Our target is the BEACH-type PH domain of human lipopolysaccharide-responsive and beige-like anchor protein: NLAGPVSLSTPAQLVAPSVVVKGTLSVTSSELYFEVDEEDPNFKKIDPKILAYTEGLHGKWLFTEIRSIFSRRYLLQNTALEIFMANRVAVMFNFPDPATVKKVVNYLP

We start from this 82-residue minibinder: QPWRKAYDPSDAAPEAEEARYRKLKRFAKFIDDLEQEARDDGSSANRAEGLALAAESRRQFAIYLKAVLGDGATPADVYNLQ

Backbone model:
């Protein structure tokens, strides 16, 4: 399932246009992936129509798919990354703090 | 292969900018469709539930827009995108 040992694993929110989902972002030597916290009461409340339109809930991306990475300000804090993939997919993650953002960026290509 | 570490938001590549615009327009239409479906529902309970879903979706979308377009961005900016 994984491409190798996990180099970094951190709590993260997947920030999509209509929903924010709590989970864990993991980075290996060759890919990153997001795992939703399915036990989160806020996740359980999300309308199925919104979930069907949400990309990245169980996303896995090879480093070779990453086209660009942008630092974003989310709720006035510099704690988010927007990542653009080769297949015209863009995902955004919010992290607990700016130091975590820096760590994640250091493990990405 | 030298995709850069996190950049200043003003450094967006053209293809990333196009992907963002497509995503924004698609979700704006999706939310409008949710609202319209709710308005057309014959059940008052379904209308209320659907309108609430659309309103909540618009609130989150507004927050999302500020993150990807800048703190001054509003939903109106999406409808004016070309």
């Amino acid at each position: 399932n994984l491409a190798g040992p996990v180099s970094l694993s951190t709590p993260a929110q997947l920030v999509a246009p209509s929903v924010v989902v709590k989970g864990t972002l993991s980075v290996t030597s060759s890919e990153l992936y997001f795992e939703v916290d399915e036990e989160d009461p806020n996740f359980k409340k999300i309308d199925p129509k919104i979930l069907a339109y949400t990309e990245g809930l169980h996303g896995k991306w090879l480093f070779t798919e990453i086209r660009s990475i942008f630092s974003r300000r989310y709720l006035l804090q510099n704690t988010a990354l927007e990542i653009f993939m080769a297949n015209r997919v863009a995902v955004m993650f919010n992290f607990p703090d700016p130091a975590t953002v820096k760590k994640v960026v250091n493990y990405l290509p | 292969q030298p995709w850069r570490k996190a950049y200043d938001p003003s450094d967006a590549a053209p293809e990333a900018e196009e992907a963002r615009y497509r995503k924004l327009k698609r979700f704006a239409k999706f939310i409008d469709d949710l609202e319209q479906e709710a308005r057309d529902d014959g059940s008052s309970a379904n209308r209320a539930e659907g309108l609430a879903l659309a309103a909540e979706s618009r609130r989150q979308f507004a927050i999302y827009l500020k993150a990807v377009l800048g703190d001054g961005a509003t939903p109106a900016d999406v409808y004016n995108l070309q």

The site spreads across the target's strands and adjoining loops and helices. The binder's opening loop lies near target F70 and V105. Its first helix runs past target F84 and P17 toward Y53 and K49, and its second covers target V15 through V19, along with M92.

Nothing here has been tested at the bench; all structures and changes in binding are a model's predictions. Each candidate is built on the best design so far, which we call the baseline, and compared with it. Replacements are always in the binder.

We begin with A12I, A19Q and K23M, and predicted affinity holds about level. Isoleucine adds target F84 to its contact with F70, while glutamine lets go of F84. Methionine cannot make the lysine's hydrogen bond to the backbone of target A90. Gains and losses may cancel, and we keep the baseline.

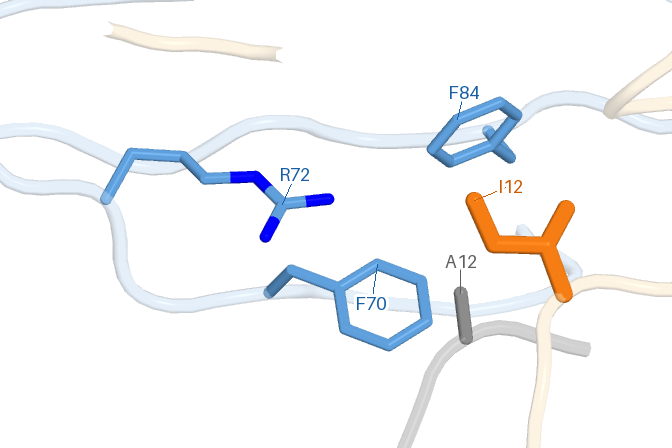
A12I is shown with the old side chain in gray, the new one in orange, and target F70, R72 and F84 in blue. In every panel, a dashed line is a polar contact in that particular model; the description keeps to bonds found in a majority of the models.

With E15D, R20L and Y64V, computed binding goes down sharply. The model cannot place this candidate reliably, so we have only the old contacts to reason from. Binder E15 hardly touches the target, but R20 pairs with target E82, and Y64 rests against target V15, A16, P17 and M92. Valine may be too small for that surface, though we cannot separate the replacements.

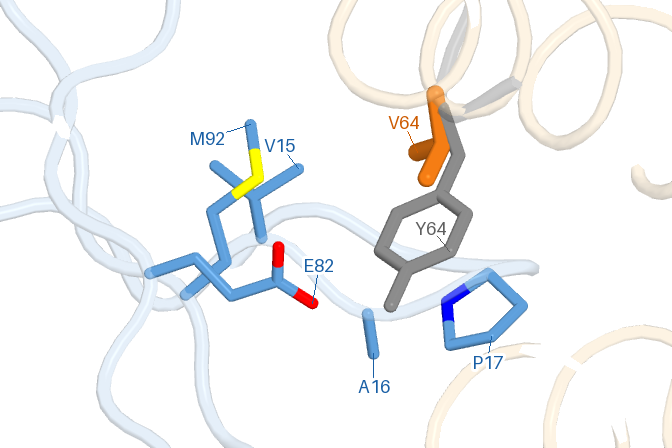
Y64V is shown beside target V15, A16, P17 and M92.

A6F on its own is expected to make little difference. Where alanine has no lasting contact, the ring reaches hydrophobic target residues I69, V105, L108 and P109. Elsewhere, the first helix loses contacts with target Y53 and E55, perhaps offsetting that packing.

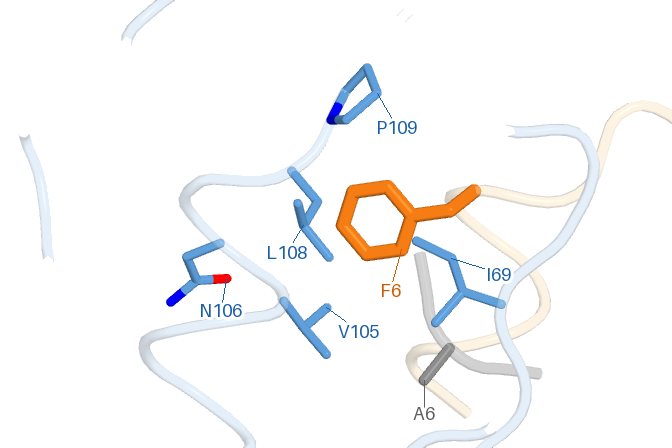
A6F appears with target I69, V105, L108 and P109, the old binder laid onto the new pose.

Now take K5F, A6F, E18Y and L34E: predicted affinity falls. The binder shifts, and neither phenylalanine finds a steady partner. Position 5 loses its hydrogen bond to the backbone of target V105, and position 18 trades a salt bridge with target R88 for packing. Binder E34 pairs with target K49 but also approaches target D47, where like charges may repel.

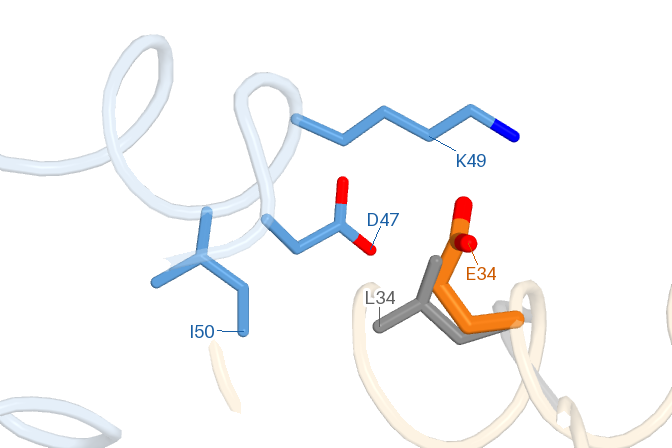
L34E is shown among target D47, K49 and I50.

D11N leaves computed binding essentially unchanged. Neither side chain keeps in touch with the target, which suggests that this loop charge matters little. Our baseline is still the starting design.

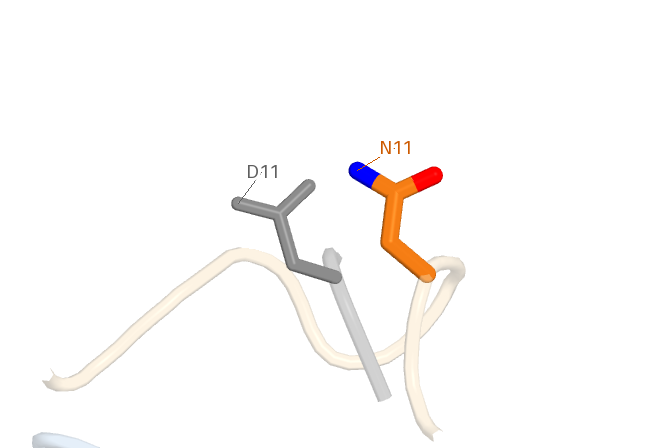
D11N is shown with no target residue near enough to draw.

Next comes A16E, and predicted affinity rises. Near the beginning of the first helix, alanine rests against target F84. Glutamate keeps that contact, reaches target F70 and hydrogen-bonds to target S68. Plausibly, its carbon stem suits the rings while its carboxylate suits the serine hydroxyl. The opening loop also gains backbone hydrogen bonds with target R67 and I69. We carry A16E forward.

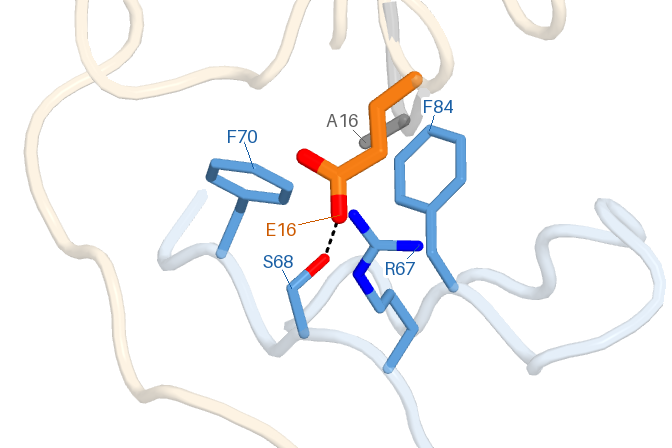
A16E is shown with target S68, F70 and F84.

Together, R4T, A6V, Y7Q and D71P are expected neither to help nor to hurt much. Valine settles against target I69, F70, S71, L81 and V105, and backbone pairing with the target strand moves from binder positions 4 and 6 to position 7. Proline, however, gives up the salt bridge to target R73. The baseline stays.

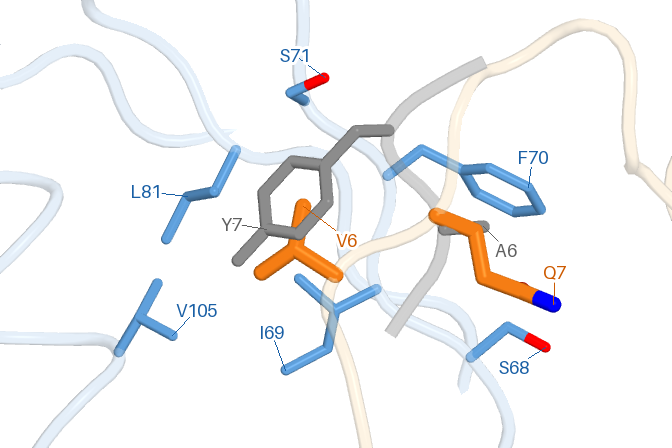
A6V and Y7Q appear with target I69, F70, S71, L81 and V105.

For K5W, Y7N, L34V and S57D, predicted affinity barely moves. Tryptophan extends the packing from target V105 to I69, S71 and L81, while the smaller residues at binder positions 7 and 34 only graze the surface. Binder D57 meets target I50 but brings its charge near target D47. This looks like an even trade, and we keep none of it.

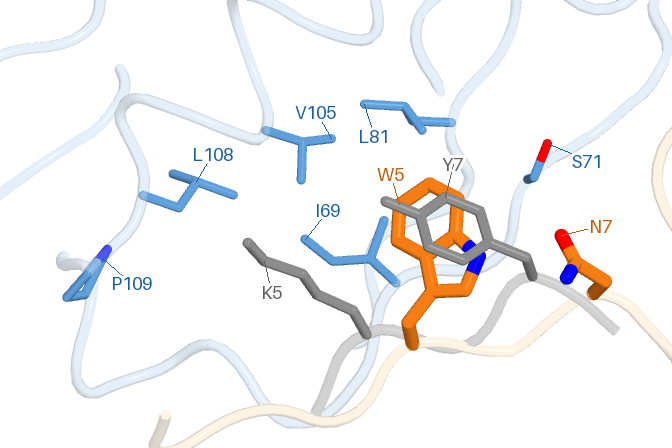
K5W and Y7N are shown near target I69, S71, L81 and V105.

W3V, F27S and F30Q leave computed binding about where it was. Valine still reaches target I66, I69 and P109, and serine retains target P17 while losing S18 and Y53. Glutamine keeps target I50 and Y53 and adds a hydrogen bond to the backbone of K49. Apparently enough contact survives without these aromatic rings, but the baseline stands.

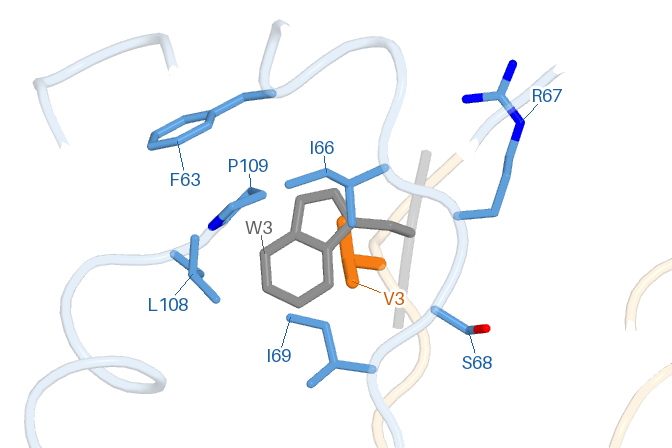
W3V is shown with target I66, S68, I69 and P109.

With Q1G, R4T, A6V and L53T, computed binding goes up slightly. Binder G1 and T4 have no lasting contacts, and T53 touches target D47 as leucine did. Positions 4 and 6 lose their backbone pairing, but V6 packs against target F70, S71 and V105. That hydrophobic contact may contribute, although R4T and A6V also appeared in an earlier, neutral candidate. All four replacements join the baseline.

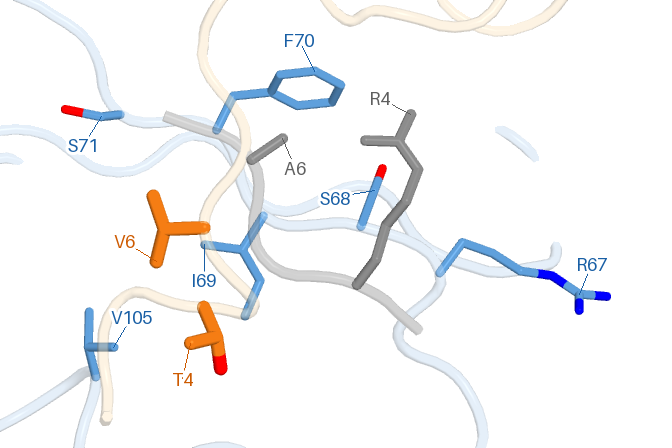
A6V and R4T appear beside target R67, I69, F70, S71 and V105.

A13T, E18Q, R20W and A67M are expected to hurt badly. Positions 13 and 18 have no steady partner before or after. Tryptophan exchanges the arginine's salt bridge with target E82 for packing against target F70 and R72. In the second helix, methionine meets target Y74, whereas alanine sat against target M92. The longer side chain may fit poorly there, but the contacts do not single out a cause.

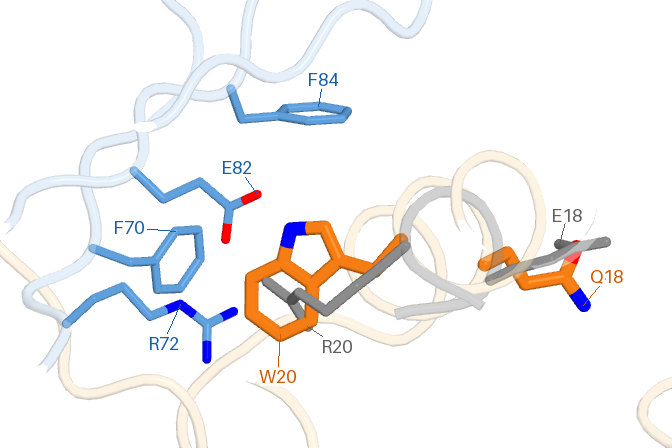
R20W and E18Q are shown with target F70, R72, E82 and F84.

Make the single replacement S57N, and predicted affinity falls. This second-helix position keeps its contact with target S18, adds a backbone hydrogen bond to it and reaches target I50. Those local gains do not explain the decline. Losses elsewhere, including binder K23's packing against target P17, may matter more.

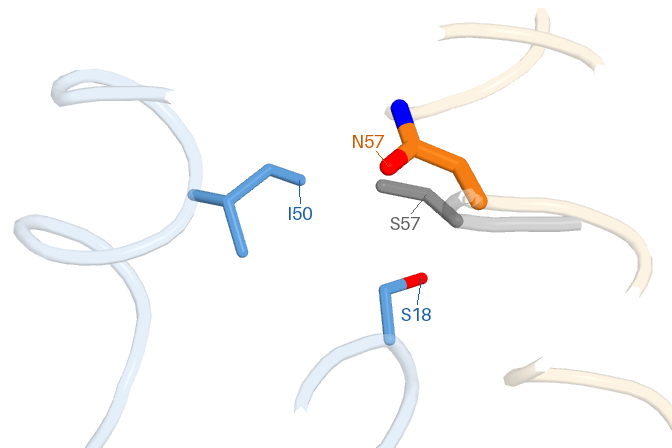
S57N is shown beside target S18 and I50.

Combining V6F, Q60T, Y64I and A67E sends computed binding far down. No dependable structure emerges. In the baseline, V6 lies against target F70 and V105, Q60 hydrogen-bonds to the backbone of target A16, and Y64 and A67 both touch target M92. Shortening residues 60 and 64 while putting a charge beside that methionine could undo the second helix's fit.

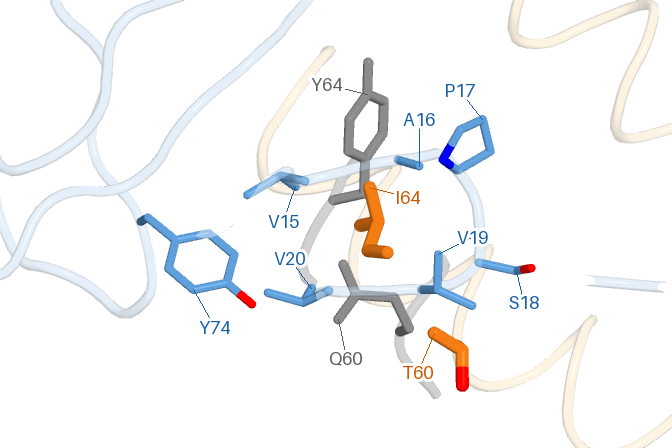
Y64I and Q60T appear with target V15 through V20 and Y74.

Now consider V6Y, E16V, F30V and Q60L, which together are expected to hurt. Tyrosine keeps target F70 but leaves V105, while binder V30 still covers target I50 and Y53. The nonpolar replacements at 16 and 60 remove hydrogen bonds to target S68 and the backbone of target A16, respectively. Those lost bonds are a reasonable explanation, though neither is tested alone.

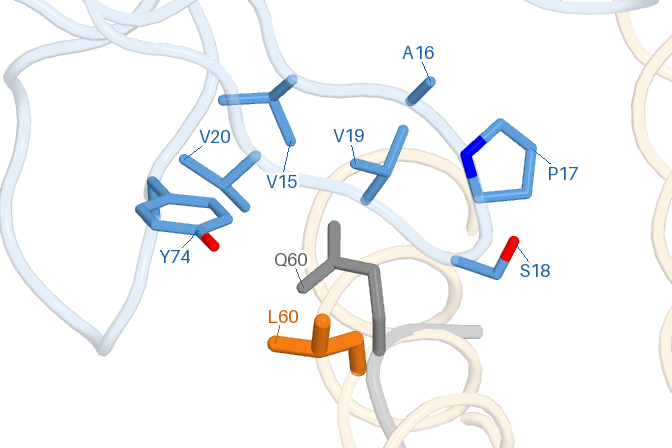
Q60L is shown near target A16, S18, V19 and V20.

With P9T, F27S and S57Y, predicted affinity drops. Threonine loses the proline's contact with target R72, and binder S27 swaps packing against target Y53 for a hydrogen bond to target S18. Tyrosine spreads from target S18 onto V19 and I50. As with asparagine at 57, wider contact there comes with no overall benefit.

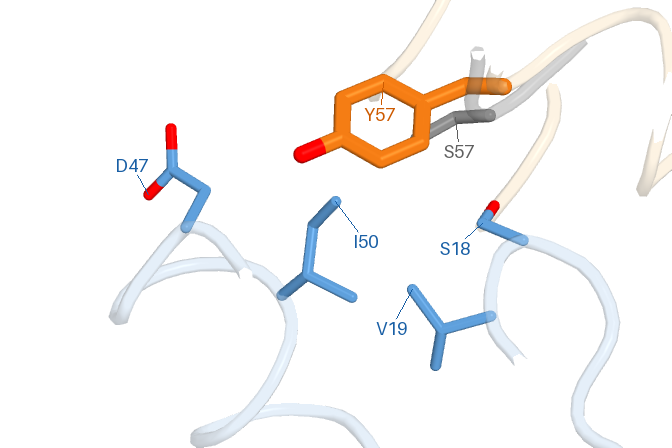
S57Y is shown among target S18, V19, D47 and I50.

Take A13T, R20W and L65V, and computed binding goes up. Positions 13 and 65 make no steady target contact either way. Binder R20 pairs with target E82 but sits near the positive charge of target R72. Tryptophan removes that likely repulsion, packs against target F70, R72 and E82, and this time hydrogen-bonds to E82. R20W is thus the likeliest contributor. The earlier candidate with A13T and R20W lacked L65V and carried E18Q and A67M; of these, only position 67 touches the target, making A67M the leading suspect there. We keep all three replacements.

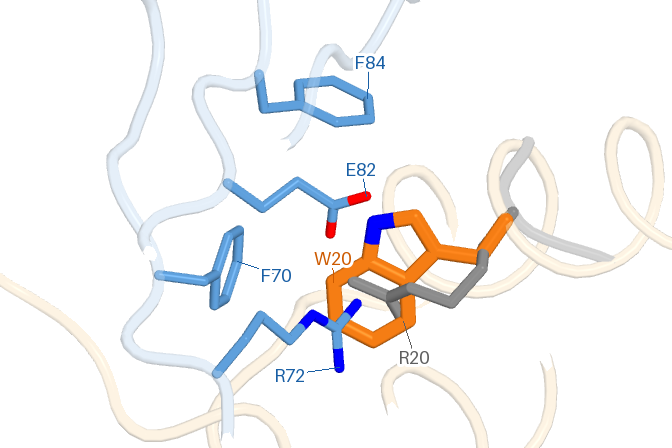
R20W is shown with target F70, R72, E82 and F84.

That candidate is our best overall, with predicted affinity far above the start. It carries Q1G, R4T, A6V, A13T, A16E, R20W, L53T and L65V: GPWTKVYDPSDATPEEEEAWYRKLKRFAKFIDDLEQEARDDGSSANRAEGLATAAESRRQFAIYVKAVLGDGATPADVYNLQ

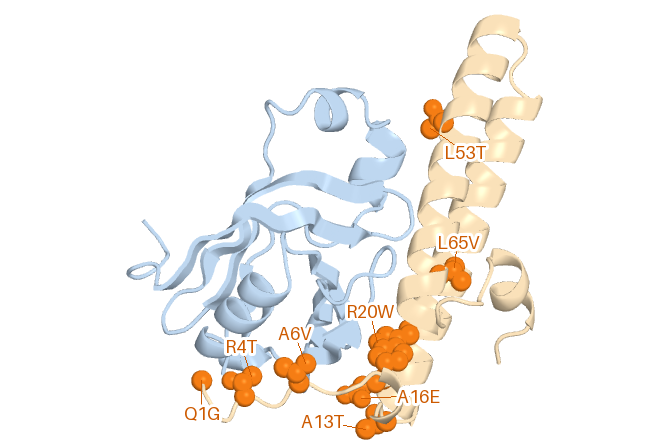
The whole final complex shows the target in pale blue and the binder in pale orange, with side chains that differ from the start as orange spheres.

So what does this target want from a binder? Around target F70 and F84, the predictions favor side chains that both pack and hydrogen-bond: glutamate at binder position 16, supported by a single replacement, and probably tryptophan at 20. In the opening loop, they favor a modest hydrophobic residue at 6 beside backbone pairing at 7, while extra aromatic bulk brings no clear gain. Positions 27 and 30 can tolerate smaller, polar residues.

Along the second helix, the predictions favor serine at 57, glutamine at 60 to reach the target's backbone, tyrosine at 64 across target P17 and M92, and a small alanine at 67. They argue against asparagine at 57. With less certainty, because the replacements come in groups, they also argue against tyrosine at 57, removing the hydrogen bonds at 16 and 60, shrinking the ring at 64, and placing a long or charged side chain at 67.